Designing a helical binder for an AlpA family regulator

The chemical problem at this site is to cover a greasy surface while satisfying the polar groups around it. The target, an AlpA family transcriptional regulator from Victivallis, presents helices rich in leucine and alanine, bordered by acidic side chains and loops. Burying the nonpolar parts is generally favorable, but burying a polar group without a partner has a cost.

Target sequence: MIQPKTLDTLIQLATPLVACGALEQSELDELKVAVRQSKEDEGPKFPRLVRIQEAADYLGVSKKAIHDYIKDGKLKRIKFGHRSARITADSIAQFLQDSQK

The starting design is a helical minibinder of 90 residues: MDDEEEKLIKILIKAFRILARALRKLKDMKRLRRFFKKRLKKLLRRLMKEDPESFKELKKFLKKTHEEQEGEEGVEDVLEIIDEVEKESS

In silico complex, binder last:
């Protein structure tokens, strides 16, 4: 079974070829998309979850700001019961990507 | 073979086809081409060691592509590296 490391190494190997003109950026981007999708389809059995406070600490904002982002749909919250709320790591990653361009 | 593993192998094959075309474009940059071939060979050694079935499927597909497309440049370079890796493993 192909290891995720192998696909990551292929991406790393291909990246400098764009800089030297041997590979088109669009070809590298297409490959990156395919690799990213295979990791998502590989389907981790459990989504990575973090506590509200951990998300706040990571993003450098208040817990109130985290709740506002959830309310705005910018972060995804999952509840496990009465007081156990977590933020999906994927939504944090998407939020950072959107915030930084 | 599973549907997920088949999908991963298709991605691997696509990546190597793209890399083969890049090797062809590097033919005038001999030092860079040699460096890249060394890096590719190292990757193929790891693949052979960790996942020999995927290594065989990659070889099979590249040979078939080479035969069907007659002279797709760069694929020959990758097949040569694959042969070298196999000889080291024998």
């Amino acid at each position: 079974m192909i290891q995720p490391k192998t696909l990551d190494t292929l991406i790393q190997l291909a990246t400098p070829l764009v800089a030297c003109g041997a590979l088109e950026q669009s070809e590298l981007d297409e490959l990156k998309v395919a690799v990213r999708q295979s990791k998502e389809d590989e389907g981790p059995k459990f989504p990575r979850l973090v506590r509200i406070q951990e998300a706040a600490d990571y993003l450098g904002v208040s817990k109130k700001a985290i709740h506002d982002y959830i309310k705005d749909g910018k972060l995804k919250r999952i509840k496990f019961g009465h007081r156990s709320a977590r933020i999906t790591a994927d939504s944090i990653a998407q939020f950072l990507q959107d915030s930084q361009k | 073979m599973d549907d997920e593993e088949e999908k991963l192998i298709k991605i691997l094959i696509k990546a190597f086809r793209i890399l083969a075309r890049a090797l062809r474009k590097l033919k005038d940059m001999k030092r860079l081409r040699r460096f890249f071939k060394k890096r590719l060979k190292k990757l193929l050694r790891r693949l052979m060691k960790e996942d020999p079935e995927s290594f065989k499927e990659l070889k099979k597909f590249l040979k078939k592509t080479h035969e069907e497309q007659e002279g797709e440049e760069g694929v020959e370079d990758v097949l040569e590296i694959i042969d070298e890796v196999e000889k080291e493993s024998s």

All structures and effects described here come from computation, and none has been measured in an experiment. Each variant is made from the working design, the best so far, and is compared with it. Changes are always made in the binder.

1. Alanine 15 to isoleucine, with phenylalanine 36 to valine, has a negative predicted effect. In the starting design, Ala15 of the first helix sits against target Leu10 and Leu31, while Phe36 of the second covers target Leu13 and Leu17. The variant cannot be placed reliably on the target, so its contacts are unknown. A branched side chain may crowd the space at position 15, and valine may be too short at 36.

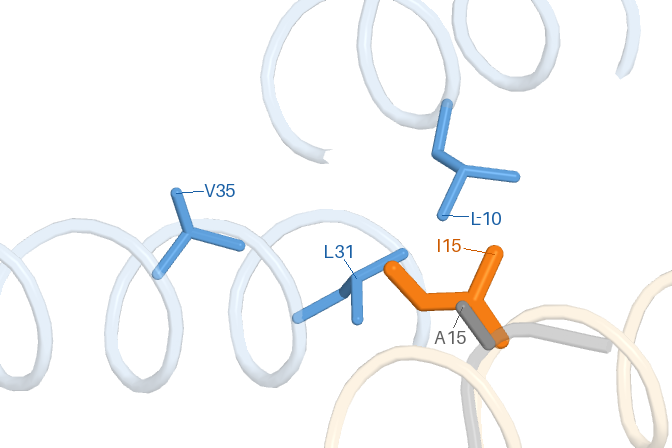
Alanine 15 to isoleucine near target Leu10, Leu31 and Val35, with the variant overlaid on the earlier pose, the old side chain gray, the new one orange and target residues blue. Each close-up shows one of several predicted models, with close polar atoms joined by dashes; the text counts only contacts that most of the models share.

2. Changing alanine 15 to phenylalanine and phenylalanine 36 to leucine also gives a negative predicted effect. Again the binding geometry is uncertain. Both variants put more bulk between target Leu10 and Leu31, which suggests a tight space, although both also alter position 36.

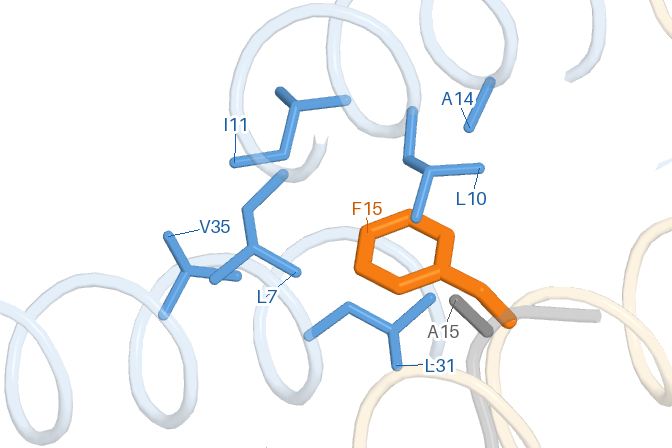
Alanine 15 to phenylalanine among target Leu7, Leu10, Ala14, Leu31 and Val35.

3. For leucine 19 to phenylalanine, the predicted effect is positive. From the first helix, leucine reaches only target Ala14, whereas the ring also meets target Leu10 and Leu13. Some neighboring contacts come and go, but broader coverage of this nonpolar patch is the likely benefit. Phe19 enters the working design.

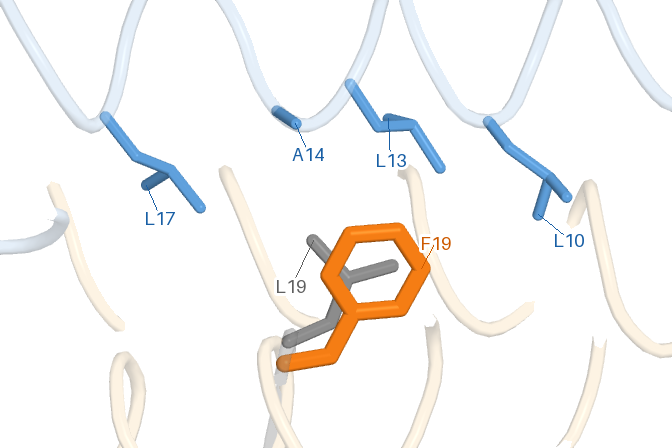
Leucine 19 to phenylalanine beside target Leu10, Leu13, Ala14 and Leu17.

4. Lysine 14 to serine together with leucine 47 to methionine is predicted to be neutral. Serine gives up the lysine's salt bridge to target Glu30, and methionine, in the second helix, touches target Ile2 as leucine does. The salt bridge seems dispensable, perhaps because water competes for exposed charges. Neither change is kept.

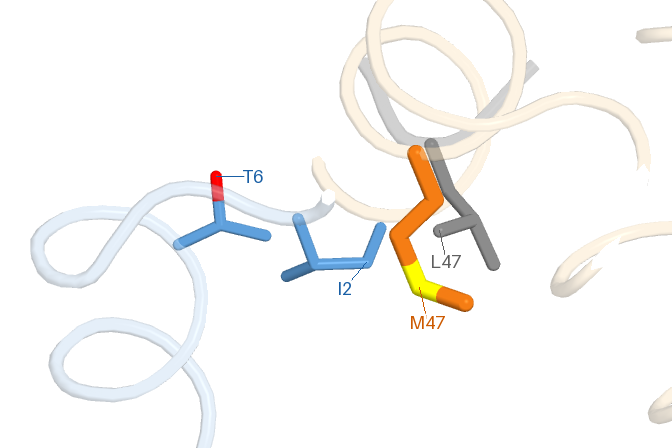
Leucine 47 to methionine near target Ile2 and Thr6.

5. The predicted effect of aspartate 2 to serine and leucine 47 to isoleucine is positive. Binder position 2, in a loop, has no lasting contact in either form, and Ile47 retains the contact with target Ile2. Binder Leu8 shifts from target Ile2 to Met1. These contacts do not explain the gain. Both changes carry forward.

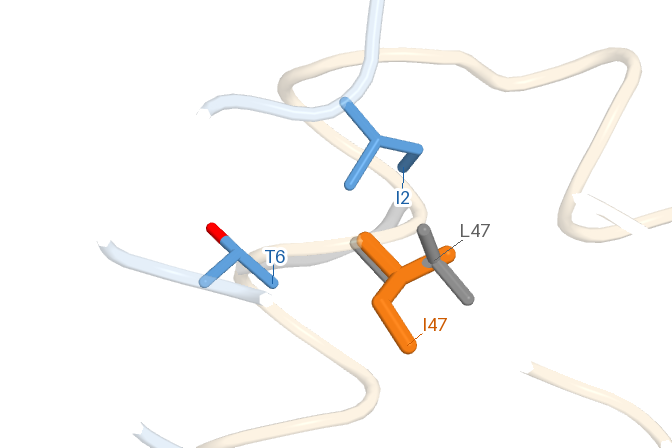
Leucine 47 to isoleucine near target Ile2 and Thr6.

6. With arginine 46 to leucine and aspartate 51 to asparagine, the predicted effect is negative. Leu46 still rests against target Thr6 but cannot form the arginine's hydrogen bond to target Thr9. In the following binder loop, Asn51 keeps target Ile2 and loses Met1. Binder Lys7 also loses its salt bridge to target Asp41. Any of these losses could contribute, and the working design stands.

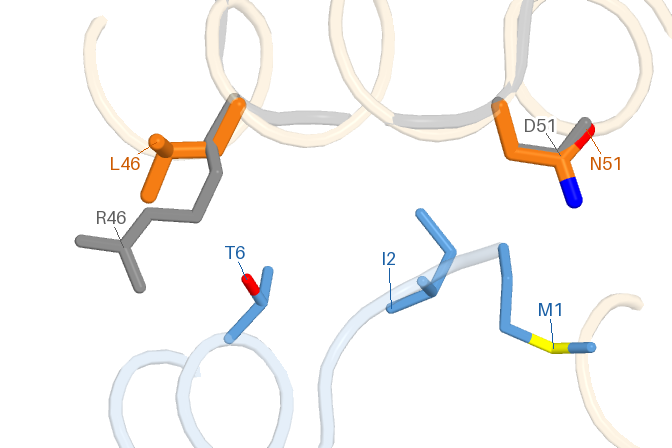
Arginine 46 to leucine and aspartate 51 to asparagine near target Met1, Ile2 and Thr6, with the old binder overlaid on the new pose.

7. Lysine 14 to leucine, paired with lysine 25 to arginine, produces a positive predicted effect. Lys14 only grazes target Glu30 and Leu31 in the current model, while leucine settles against both. Arg25 keeps the lysine's contact with target Ala22, adds a hydrogen bond to that residue's backbone, and forms a salt bridge with target Glu27. Its guanidinium group is well suited to serving several acceptors at once. Either change could account for the gain, and both are adopted.

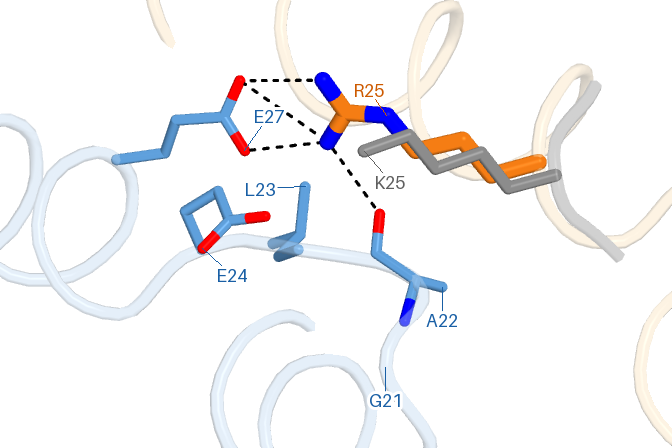
Lysine 25 to arginine beside target Ala22, Leu23, Glu24 and Glu27.

8. Phenylalanine 19 to tyrosine is neutral in its predicted effect. The ring still covers target Leu10, Leu13 and Ala14, and the new hydroxyl bonds to the backbone of target Leu10. That bond may only repay the cost of taking the hydroxyl out of water. Phe19 stays.

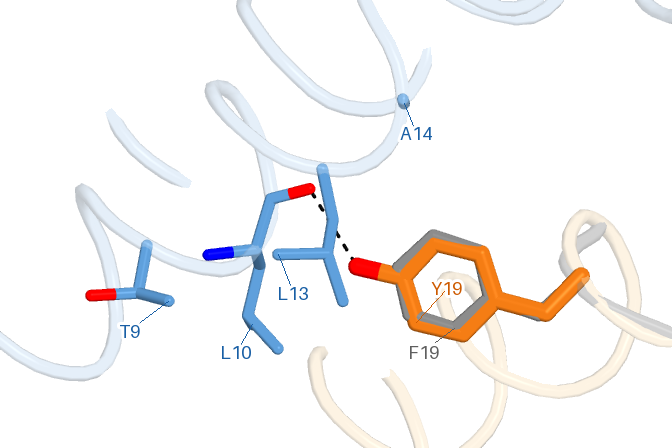
Phenylalanine 19 to tyrosine near target Thr9, Leu10, Leu13 and Ala14.

9. A neutral predicted effect follows from lysine 7 to methionine and arginine 46 to isoleucine. Position 7 trades a salt bridge with target Asp41 for contact with target Ser38. Ile46 loses the hydrogen bond to target Thr9 and only brushes Thr6. Unless methionine is compensating, that bond matters little, so it may not explain variant 6. The working design is unchanged.

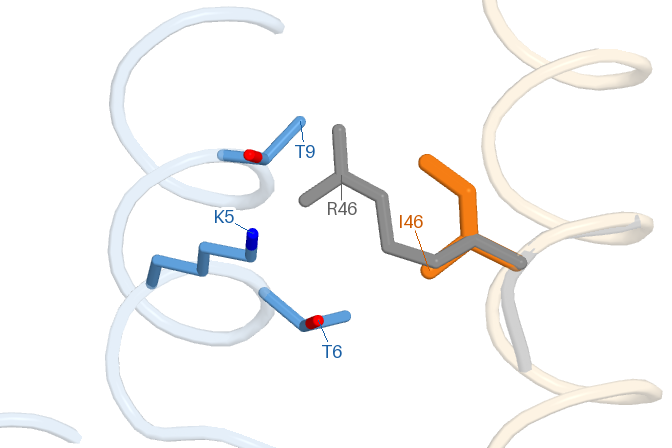
Arginine 46 to isoleucine near target Lys5, Thr6 and Thr9.

10. On its own, phenylalanine 36 to leucine has no clear predicted effect. Leucine keeps the contact with target Leu17 and adds Leu13, while binder Leu43 loses target Thr9 and Leu13. Phe36 remains. The tolerance for leucine points to Phe15 as the likelier problem in variant 2, though the surrounding design has since changed.

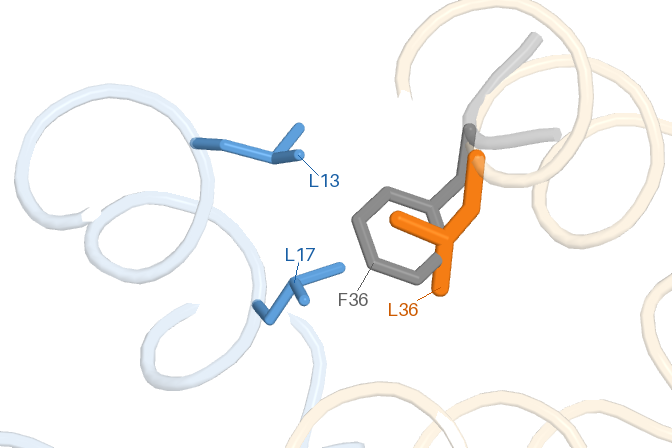
Phenylalanine 36 to leucine beside target Leu13 and Leu17.

11. When leucine 12 to alanine accompanies arginine 21 to glutamine, the predicted effect is negative. Leu12 spans target Ile2 and Leu10, but alanine scarcely reaches Ile2, and binder Ile47 and Asp51 lose that residue too. Neutral Gln21 cannot replace the arginine's salt bridge to target Glu27. The first helix thus gives up both nonpolar and charged contacts, and either may matter. The variant is set aside.

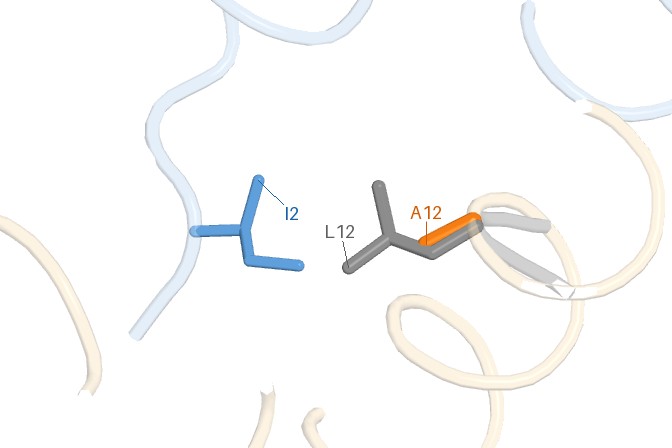
Leucine 12 to alanine near target Ile2, with the old binder overlaid on the new pose.

12. Isoleucine 11 to alanine and leucine 43 to valine are together predicted to be neutral. Ala11 keeps target Ala34 but loses Val35, and Val43 still meets target Thr9, Leu10 and Leu13. Smaller nonpolar side chains appear adequate at both positions. Neither change is retained.

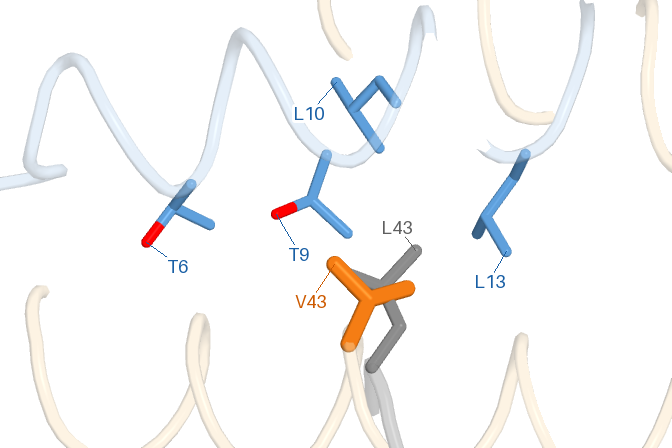
Leucine 43 to valine near target Thr6, Thr9, Leu10 and Leu13.

13. For leucine 14 to alanine with phenylalanine 36 to tryptophan, the predicted effect is strongly negative. Alanine loses the leucine's hold on target Glu30 and Leu31, while tryptophan, for all its bulk, still contacts only target Leu17. Lost packing and an oversized ring are both plausible causes. A small residue at 14 is tolerated in variant 4, but there it replaces lysine. Leu14 and Phe36 stay.

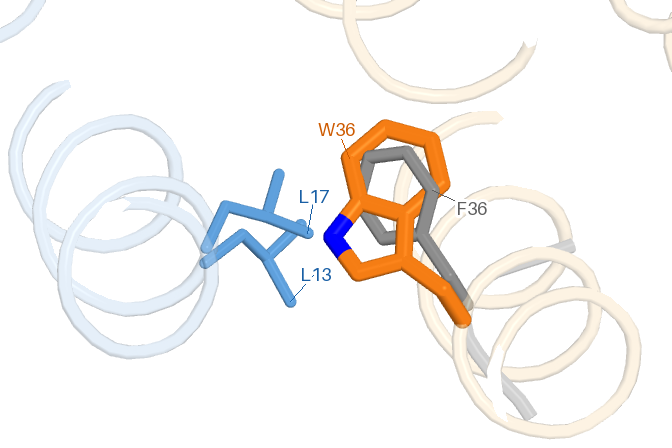
Phenylalanine 36 to tryptophan beside target Leu13 and Leu17.

14. Arginine 39 to leucine plus glutamate 50 to phenylalanine yields a negative predicted effect. Position 39 touches target Leu13 either way. Glu50, at the end of the second helix, hydrogen-bonds to target Thr6 and the backbone of target Gln3, and its own backbone bonds to that of target Met1. Phe50 makes none of these bonds, and binder Arg46 loses target Thr6 and Thr9. Disruption of this polar network is the likelier cause. Both changes are dropped.

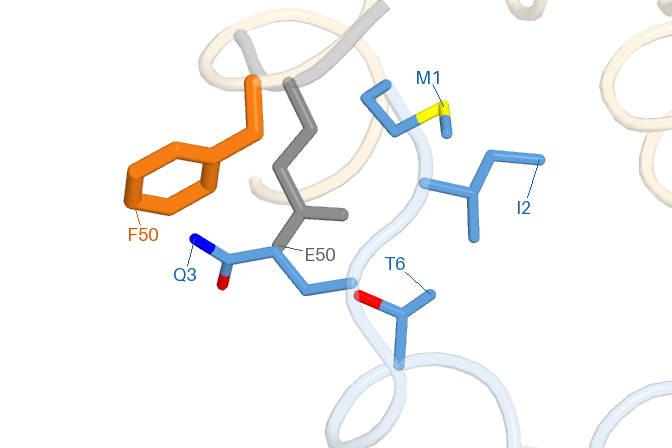
Glutamate 50 to phenylalanine near target Met1, Ile2, Gln3 and Thr6.

15. The predicted effect is positive for glutamate 4 to glutamine with isoleucine 18 to leucine. Glu4 makes only glancing contact with target Asp41, whereas Gln4 hydrogen-bonds to target Ser38 and Glu42. Removing a negative charge beside this acidic loop plausibly helps. Leu18 meets target Leu23 and Glu27 just as isoleucine does, though it may fit the helix better. Both join the working design.

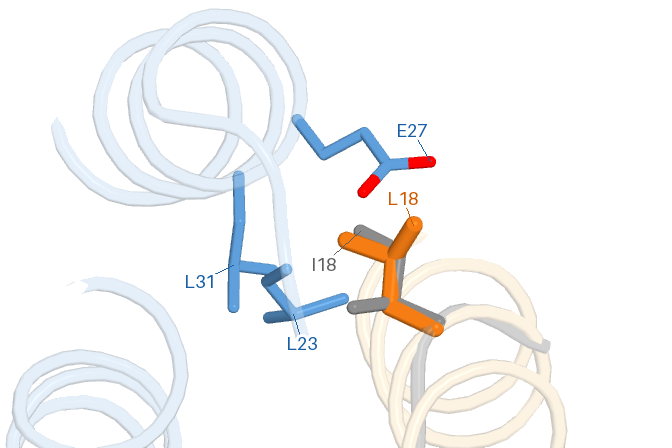
Isoleucine 18 to leucine near target Leu23, Glu27 and Leu31.

16. Leucine 12 to alanine, this time with arginine 39 to glutamine, is negative in its predicted effect. Gln39 preserves the contact with target Leu13. Ala12 only skims target Ile2 and Leu10, and binder Ile47 and Asp51 again lose Ile2. The resemblance to variant 11 suggests that Leu12 supports this nonpolar cluster, although a cost from losing Arg39 cannot be excluded. Neither change is kept.

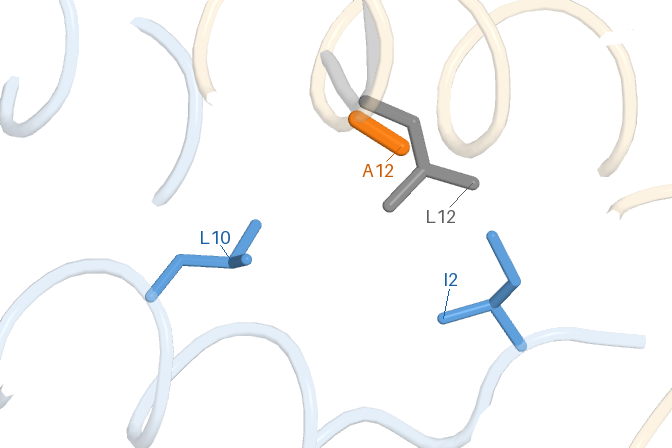
Leucine 12 to alanine near target Ile2 and Leu10.

17. Combining leucine 8 to glutamine with isoleucine 11 to alanine has a positive predicted effect. Leu8 touches only target Leu7. Glutamine also reaches target Met1, Ile2 and Ser38, and its polar side chain bonds to the Ile2 backbone. Ala11 again keeps target Ala34 and loses Val35, while binder Lys7 moves from target Asp41 to Gln37 and Ser38. Since Ala11 is part of a neutral pair in variant 12, Gln8 seems the likelier contributor, but the two may cooperate. Both carry forward.

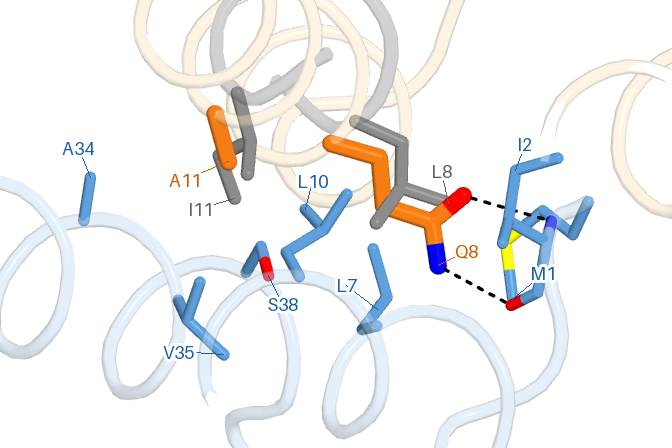
Leucine 8 to glutamine and isoleucine 11 to alanine among target Met1, Ile2, Leu7, Ala34, Val35 and Ser38.

18. Lysine 7 to arginine and leucine 40 to tyrosine give a positive predicted effect. Arginine keeps the contacts with target Gln37 and Ser38 and adds hydrogen bonds to the backbone of target Gln37 and Glu40, where a helix ends and carbonyls tend to be available. In the binder's second helix, Leu40 hardly reaches target Leu13, but tyrosine lies against Leu13 and Leu17. Binder Phe19 meanwhile loses target Leu10 and Leu13. Either change may help, and both are adopted.

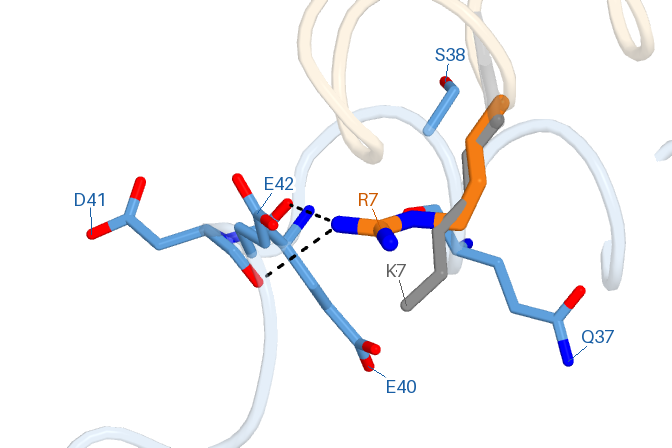
Lysine 7 to arginine beside target Gln37, Ser38, Glu40, Asp41 and Glu42.

19. With leucine 12 to phenylalanine and glutamate 50 to aspartate, the predicted effect is negative. Phe12 adds target Thr6 and Leu7 to its contacts with Ile2 and Leu10, but binder Gln8 no longer lies against target Ile2. Asp50 keeps the charge, yet appears too short for the hydrogen bonds to target Gln3 and Thr6. Those lost bonds, or crowding by the ring, could outweigh the added contact. The working design stands.

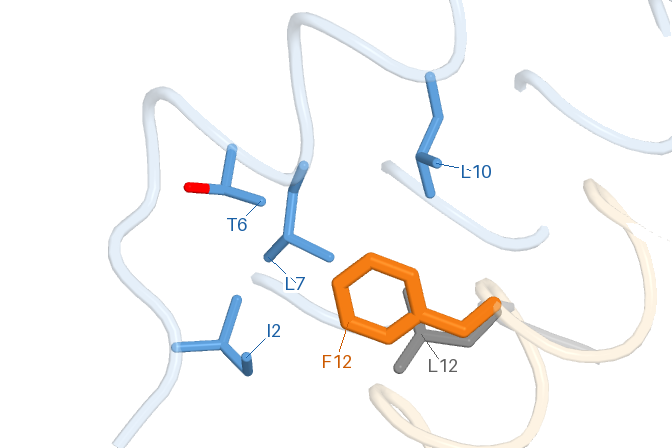
Leucine 12 to phenylalanine near target Ile2, Thr6, Leu7 and Leu10.

The best design overall is variant 18, which is predicted to be far better than the start and has a confidently modelled interface: MSDQEERQIKALILAFRLFARALRRLKDMKRLRRFFKKRYKKLLRRIMKEDPESFKELKKFLKKTHEEQEGEEGVEDVLEIIDEVEKESS

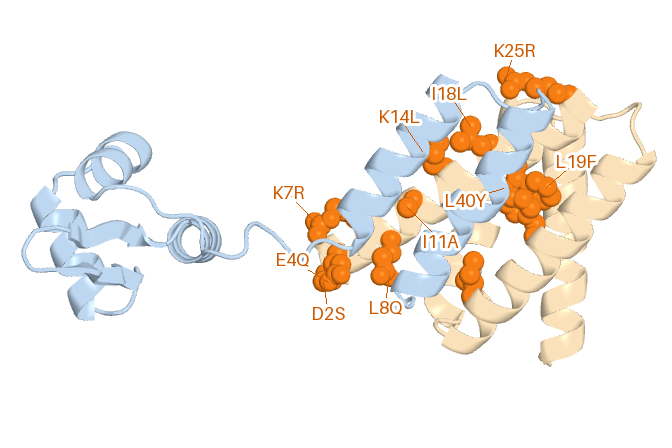
The whole final complex, with the target pale blue, the binder pale orange and side chains that differ from the start shown as orange spheres.

The predictions favor a nonpolar center with side chains sized to fit. On the binder's first helix, that means leucine at 12 against target Ile2 and Leu10, leucine at 14 against target Glu30 and Leu31, and a small alanine at 15. On the second, Phe36, Tyr40 and Leu43 cover the surface around target Leu13 and Leu17, with leucine tolerated at 36 and valine at 43. Phenylalanine at 19 is favored when introduced, although it is no longer a steady contact in the final model.

Around that center, the predictions favor polar side chains long enough to reach their partners, often on the target's backbone. Binder Arg7 meets target Gln37 and Glu40, binder Gln8 meets target Ile2, and binder Glu50 meets target Gln3 and Thr6. Binder Arg21 and Arg25 pair with target Glu27, and an uncharged Gln4 lies beside the acidic loop.

The predictions disfavor variants that enlarge Ala15, resize Leu12, replace Glu50 or Arg39, or combine alanine at 14 with tryptophan at 36. Most of these preferences come from paired changes, so the share of any single residue remains an inference.